Scientist: The target is a helix-turn-helix transcriptional regulator from Enterobacterales: MSIDYAKKLLLIRKSEKLTQQEFADLTGISLSTIKKYETGHQPAGASTMESVIQAEKFKKYAMWLTINETFESAGQISPPLSPDGQENKTSSQSERKIG

The starting minibinder is: SLEEERRYSLFLEWKNIGRKTVTEILENAGLAEKIDEFLAKFDKGMDAVYEENRDKISEEILVGALKELYEKVKAARQ

Folding the sequences together gives this model.
Amino acid sequence: MSIDYAKKLLLIRKSEKLTQQEFADLTGISLSTIKKYETGHQPAGASTMESVIQAEKFKKYAMWLTINETFESAGQISPPLSPDGQENKTSSQSERKIG
Amino acid sequence: SLEEERRYSLFLEWKNIGRKTVTEILENAGLAEKIDEFLAKFDKGMDAVYEENRDKISEEILVGALKELYEKVKAARQ
Repeated sequence: MSIDYAKKLLLIRKSEKLTQQEFADLTGISLSTIKKYETGHQPAGASTMESVIQAEKFKKYAMWLTINETFESAGQISPPLSPDGQENKTSSQSERKIG
Repeated sequence: SLEEERRYSLFLEWKNIGRKTVTEILENAGLAEKIDEFLAKFDKGMDAVYEENRDKISEEILVGALKELYEKVKAARQ
């Protein structure tokens, strides 16, 4: 039932073509924290999302990040990339699980 | 209780996220002069949701409140 903010934050980072370190530098989130939520060791908490929303480069994603909606006429957008499967209808993720 | 304190902390965290988001929406819409007015309304709305749901505050409830309150901000562009 909980919203998977870790995946949404990863999508923001990937769509902006940033390394984890670059994302840390821009948001003030520690590299360790980013590694933990991206690997599933720790959920992304509200304070982490707040740090992203207050950063100039990512403020445009604030509405999408919180309620999964956009308001383009007010500059609120979603990232152009999907986490996985959505970019590609024949998602290789569902096929190449190994495992 | 500790459980009540945890729910209140969660509420405050999400309320703060919403305040930053409302501010950004209004700034982008050229309505910066209305920020204080809309934050006052936003605060009242969030506080009411907290009071009505004290026993069951959750991320789901708080996100729902944000969605409703953001709709009021979106309408202000009109």

The structures and binding effects discussed here may be plausible, but they are computed predictions, not measurements.

What does the binder change E24Y do?

Colleague: Glu24, on the binder's first helix, forms a salt bridge with target Lys59. Replacing it is predicted to be strongly beneficial, and this variant becomes the best design so far. Tyrosine rests against target Lys59 and Ala62 and hydrogen bonds to the Ile53 backbone. In this setting, a ring with a polar tip probably offers more than the charge pair does.

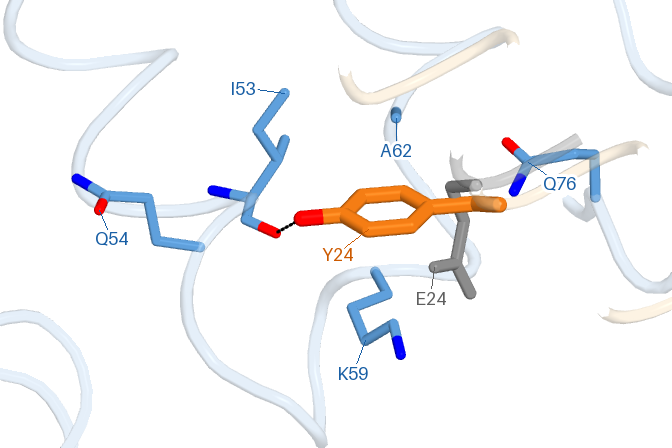
E24Y is shown with the old side chain in gray, the new one in orange, and target Ile53, Lys59 and Ala62 among the residues in blue. In every panel, a dashed line is a polar contact in that particular model; some don't hold up in repeat predictions, and the text doesn't count them.

Scientist: What about adding I25F/R77Y?

Colleague: Binder Ile25 touches target Met63 and Phe71, while Arg77, on the binder's third helix, meets target Phe71 and hydrogen bonds to Ser73. The pair is predicted to be deleterious and is dropped. The tyrosine still lies along that target loop, but the phenylalanine trades Phe71 for Gln76, and binder Tyr24 loses target Ala62. Extra bulk may displace the first helix, though either change could be responsible.

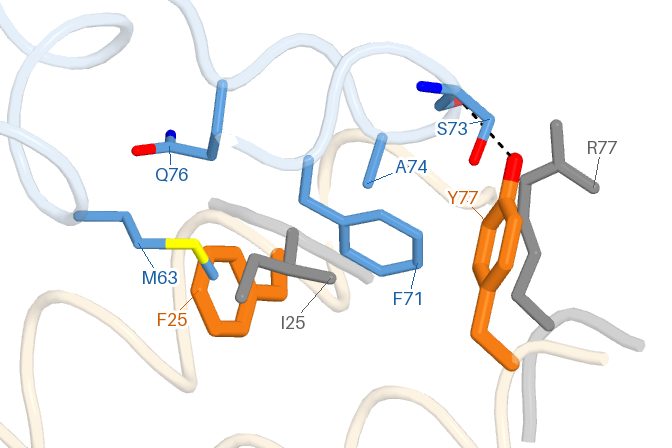
I25F/R77Y is shown with target Met63, Phe71, Ser73 and Gln76.

Scientist: How does N28M/L66G fare?

Colleague: Binder Asn28 hydrogen bonds to the backbone of target Ala74, and binder Leu66 touches target Thr66. This variant is predicted to be deleterious. Methionine reaches target Lys60 and Gly75 without replacing the hydrogen bond, and glycine makes no lasting contact. Glycine's flexibility may also weaken the third helix.

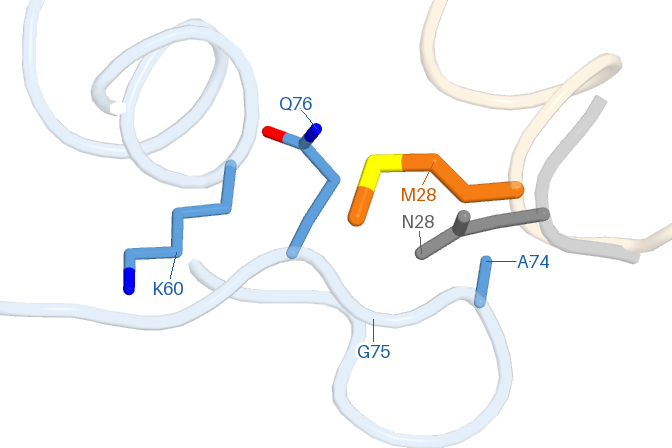
N28M is shown with target Lys60, Ala74 and Gly75.

Scientist: And K74V?

Colleague: Binder Lys74 lies against target Met63 and Phe71 and forms a salt bridge with Glu69. The change is predicted to be neutral, so lysine stays. Of those partners, valine keeps only Phe71, which suggests that the salt bridge contributes little overall.

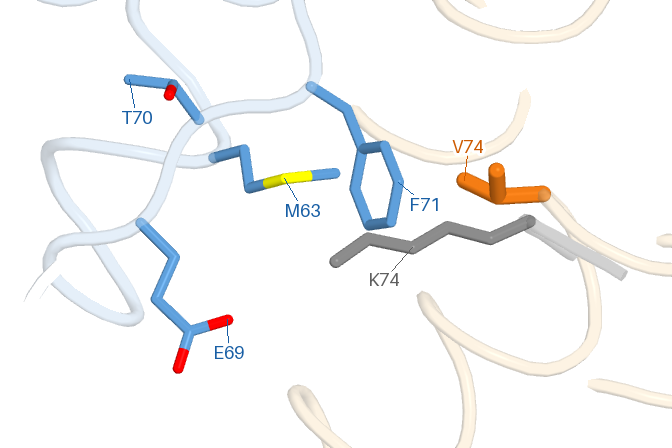
K74V is shown with target Met63, Glu69 and Phe71.

Scientist: What happens with K20I/Y24F?

Colleague: Binder Lys20 runs along target Glu50, Ile53 and Gln54, pairing its charge with Glu50. Binder Tyr24 has its hydrogen bond to target Ile53. Together the changes are predicted to be deleterious. Isoleucine keeps lysine's neighbours without the salt bridge, while phenylalanine holds only target Lys59. Losing both polar interactions may be the cost, but their shares can't be separated.

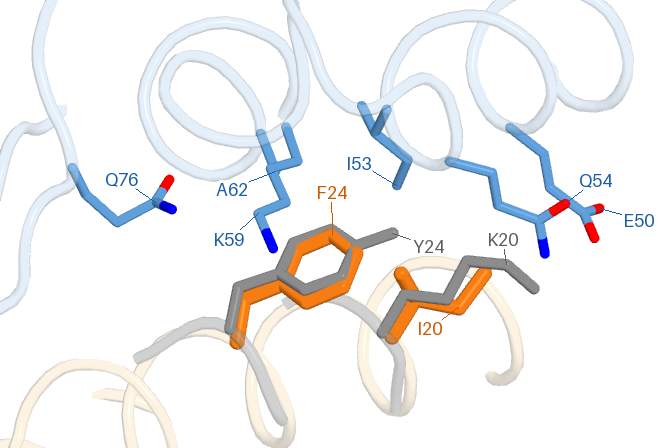
K20I/Y24F is shown with target Glu50, Ile53, Gln54 and Lys59.

Scientist: What about K20R/K67T?

Colleague: Binder Lys20 pairs with target Glu50, and binder Lys67 leans on target Ile67. The result is predicted to be deleterious, even though arginine keeps the salt bridge and threonine still meets Ile67. The cause may lie nearby on the third helix, where binder Val63 loses target Ile67, and binder Leu66 and Tyr70 lose their respective packing and hydrogen bond with target Thr66.

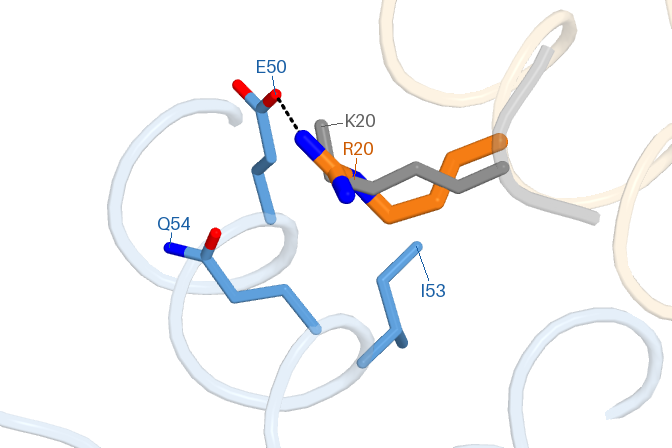
K20R is shown with target Glu50, Ile53 and Gln54.

Scientist: How does E27W/K74W compare?

Colleague: Binder Glu27 only grazes target Lys59, while binder Lys74 contacts target Met63, Glu69 and Phe71. The two tryptophans together are predicted to be deleterious. Binder Trp27 finds no stable partner, and Trp74 lies across target Phe71, Ser73 and Ala74. Binder Ile25 loses target Met63 and Phe71, so a large ring may be crowding that patch.

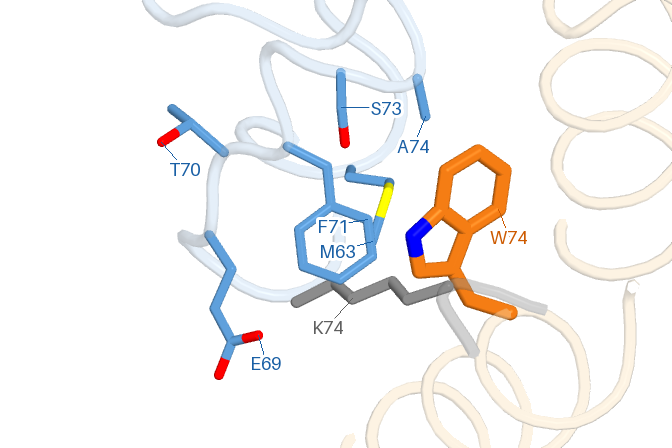
K74W is shown with target Met63, Phe71, Ser73 and Ala74.

Scientist: What does R77N do alone?

Colleague: Binder Arg77 touches target Phe71 and hydrogen bonds to Ser73. Asparagine there is predicted to be neutral and isn't adopted. It retains just Phe71, so the bond to Ser73 seems dispensable. The bond from binder Tyr70 to target Thr66 also disappears, a reason not to blame that loss alone in other variants.

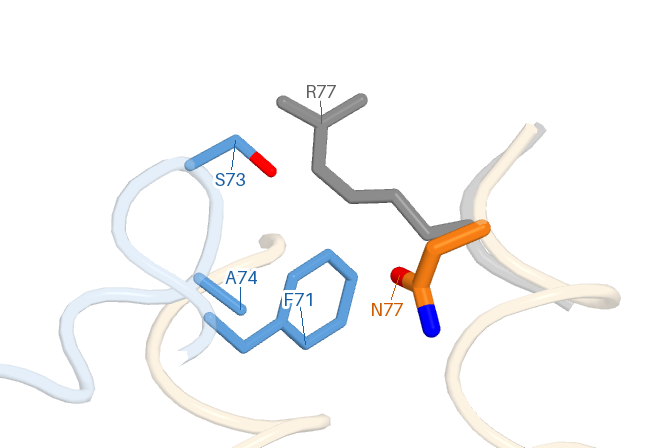
R77N is shown with target Phe71, Ser73 and Ala74.

Scientist: And K20T/E27D?

Colleague: Binder Lys20 spans target Glu50, Ile53 and Gln54, and binder Glu27 sits at the edge of target Lys59. Shortening both is predicted to be deleterious. Threonine touches Ile53 and hydrogen bonds to Gln54 but gives up Glu50, and aspartate has no persistent contact. Threonine may cover too little of this target helix, and both new residues are poorer helix formers.

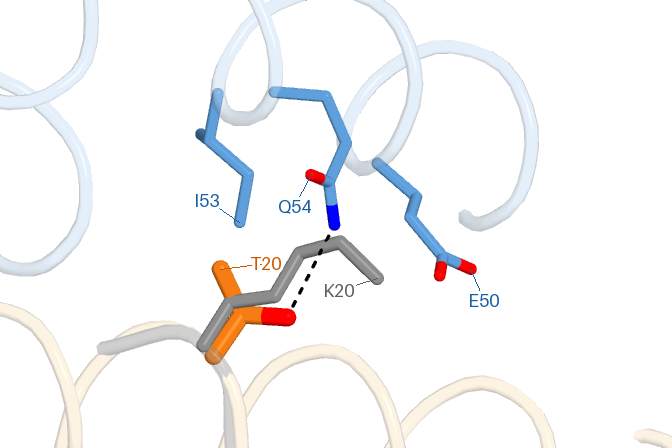
K20T is shown with target Glu50, Ile53 and Gln54.

Scientist: What comes of K67F?

Colleague: Binder Lys67 rests on target Ile67, and replacing it is predicted to be deleterious. The best design so far still carries E24Y alone. Phenylalanine touches target Ile67 and Glu69, while contacts from binder Leu66 and Tyr70 to target Thr66 are lost. A nonpolar ring may suit the acidic neighbourhood less well than lysine does.

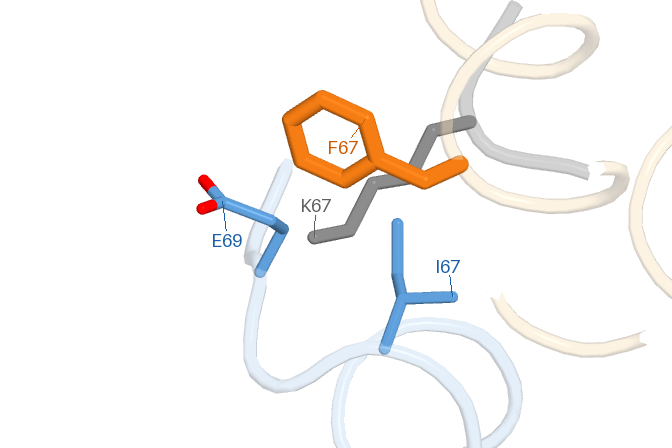
K67F is shown with target Ile67 and Glu69.

Scientist: How about E13T/K20I?

Colleague: Binder Glu13 touches target Ala46, and binder Lys20 has its salt bridge with target Glu50. This combination is predicted to be strongly beneficial and joins E24Y in the best design so far. Threonine contacts target Ala46 and Glu50, and isoleucine covers Ile53, Gln54 and Lys59. Binder Tyr24 moves its hydrogen bond to the backbone of target Gly75 and gains Lys60.

Removing a negative charge near target Glu50 may make lysine less useful and let nonpolar packing take over. Neither change earns the credit alone, especially as K20I is predicted to be deleterious when paired with Y24F.

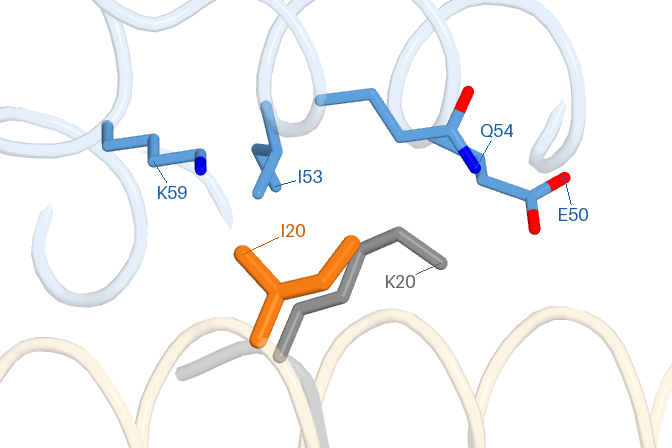
K20I is shown with target Glu50, Ile53, Gln54 and Lys59.

Scientist: From there, what does I20V/T21Q do?

Colleague: Binder Ile20 covers target Ile53, Gln54 and Lys59, and binder Thr21 sits against target Ala62. The variant is predicted to be strongly deleterious and is set aside. Valine reaches only Ile53, while glutamine still touches Ala62. Reduced coverage is a plausible cause, as is fitting a longer polar side chain into threonine's space.

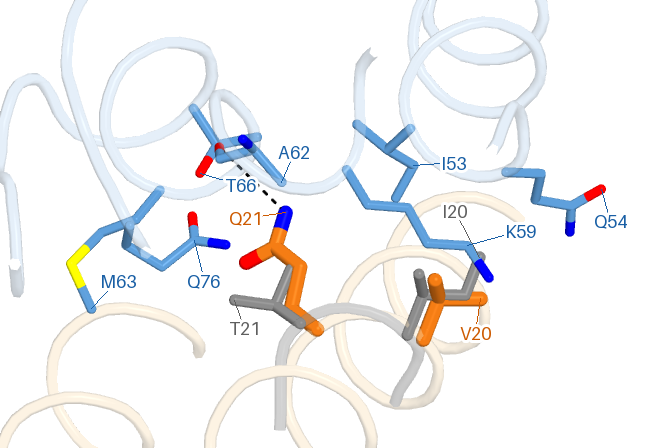
I20V/T21Q is shown with target Ile53, Gln54, Lys59 and Ala62.

Scientist: And E71H/R77L?

Colleague: Binder Glu71 lies near target Glu69, another negative charge, and binder Arg77 has no lasting contact in the current design. Changing both is predicted to be beneficial, and they are carried into the best design so far. Histidine touches and hydrogen bonds to Glu69, leucine meets target Phe71, and binder Lys74 gains a hydrogen bond to the backbone of target Thr70. Relief of repulsion and nonpolar contact with the ring could each contribute.

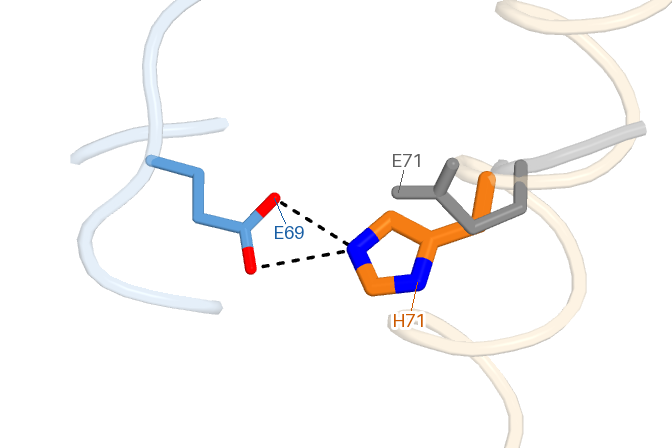
E71H is shown with target Glu69.

Scientist: What does K74V do in this background?

Colleague: Binder Lys74 now bonds to the backbone of target Thr70 and touches Phe71. Once again the change is predicted to be neutral, and lysine remains. Valine preserves the Phe71 contact, suggesting that lysine's charged tip adds little in either setting.

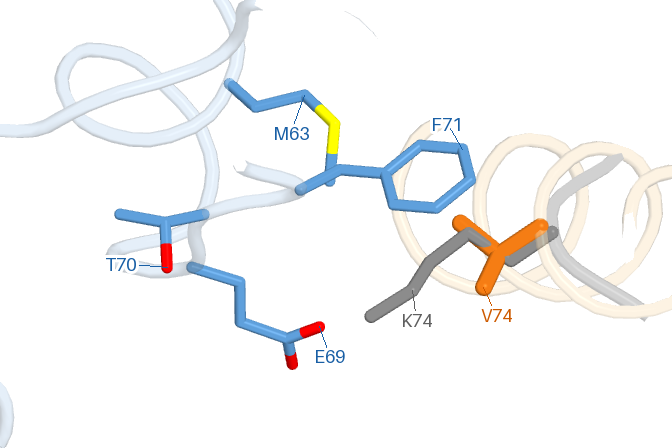
K74V is shown with target Glu69, Thr70 and Phe71.

Scientist: How does T13L fare?

Colleague: Binder Thr13 contacts target Ala46 and Glu50. Leucine is predicted to be neutral and isn't kept. It holds both partners and adds target Ser47, so threonine's hydroxyl appears unnecessary, and the wider contact brings no evident advantage.

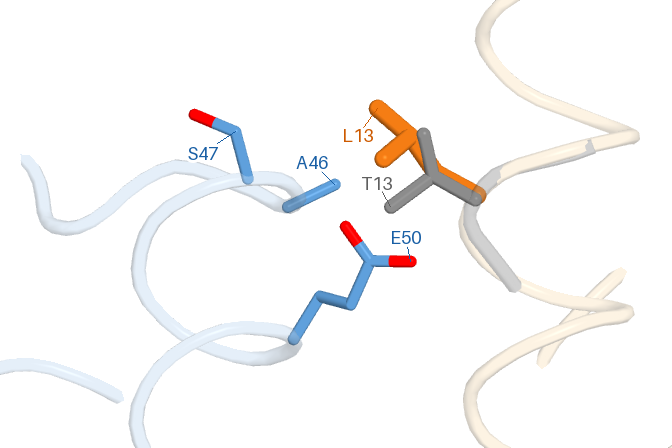
T13L is shown with target Ala46, Ser47 and Glu50.

Scientist: What about Y70P/L77E?

Colleague: Binder Tyr70 lies on target Met63 and Ile67, and binder Leu77 on target Phe71. This pair is predicted to be deleterious. Proline keeps tyrosine's partners, but glutamate scarcely reaches Phe71, and binder His71 and Lys74 lose their hydrogen bonds to the target loop. Proline lacks a backbone amide hydrogen and may distort the helix, while a carboxylate is probably a poor match for the ring.

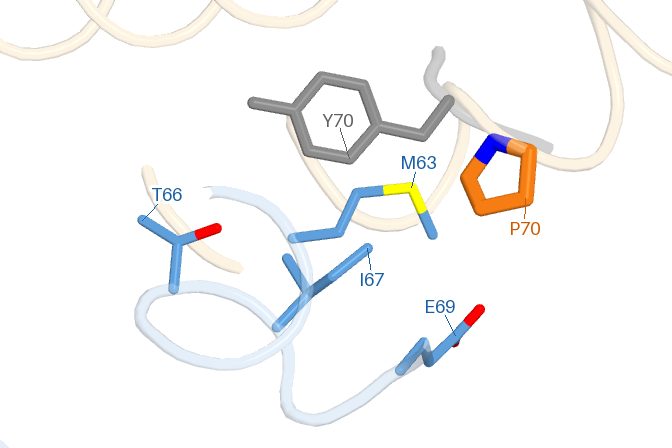
Y70P is shown with target Met63, Thr66, Ile67 and Glu69.

Scientist: And I20K/Y24D?

Colleague: Binder Ile20 contacts target Ile53, Gln54 and Lys59, while binder Tyr24 spans target Lys59, Lys60, Gly75 and Gln76. The variant is predicted to be neutral and isn't adopted. Lysine keeps Ile53 and Gln54, aspartate touches only Lys59, and binder Asn28 gains a hydrogen bond to the backbone of target Gly75. That bond, or aspartate's attraction to the target lysines, might offset the lost packing, but the contacts don't fully explain the result.

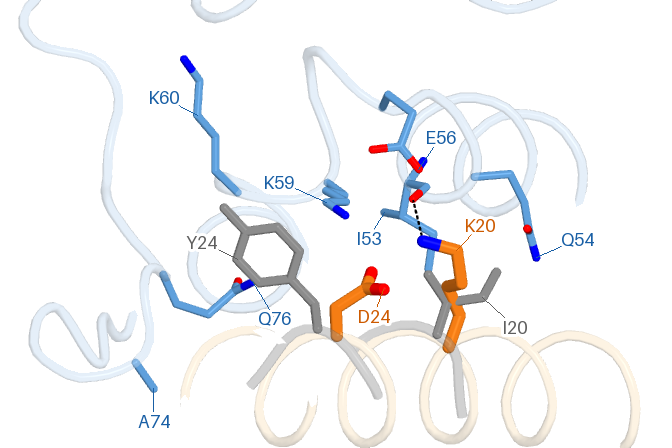
I20K/Y24D is shown with target Ile53, Gln54, Lys59 and Lys60.

Scientist: Which design is best overall?

Colleague: It carries E13T/K20I/E24Y/E71H/R77L, and the predictions place it far above the start, with a confidently modelled interface. Its sequence is: SLEEERRYSLFLTWKNIGRITVTYILENAGLAEKIDEFLAKFDKGMDAVYEENRDKISEEILVGALKELYHKVKAALQ

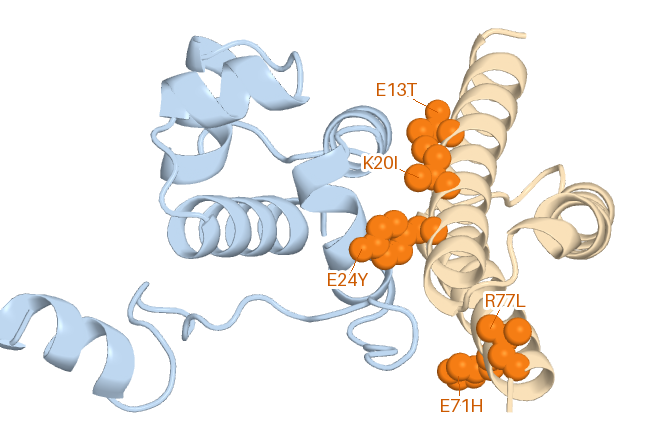
The whole complex shows the target in pale blue and the binder in pale orange, with side chains that differ from the start as orange spheres.

Scientist: What does this target want from a binder?

Colleague: The predictions favor two binder helices covering the target's helical face and the loop from Glu69 to Gln76. On the first, they favor threonine or leucine at position 13, facing target Ala46 and Glu50, together with isoleucine at 20 over target Ile53 and Gln54. At position 24, beside target Lys59, tyrosine is much preferred to the starting glutamate, although aspartate with lysine at 20 does about as well in the final background. Binder Trp14, Ile17, Thr21, Ile25 and Asn28 supply further modelled packing, and Asn16 a hydrogen bond, though none is varied alone.

On the third helix, the favored pairing is histidine at 71, in place of an acid beside target Glu69, with leucine at 77 against target Phe71. Position 74 accepts lysine or valine, and binder Lys67 and Tyr70 cover target Ile67.

The predictions disfavor phenylalanine at binder position 67. With less certainty, because the changes come in pairs, they also argue against valine or threonine at 20, glutamine at 21, bulky rings at 25 and 74, glutamate at 77, and glycine or proline within the third helix.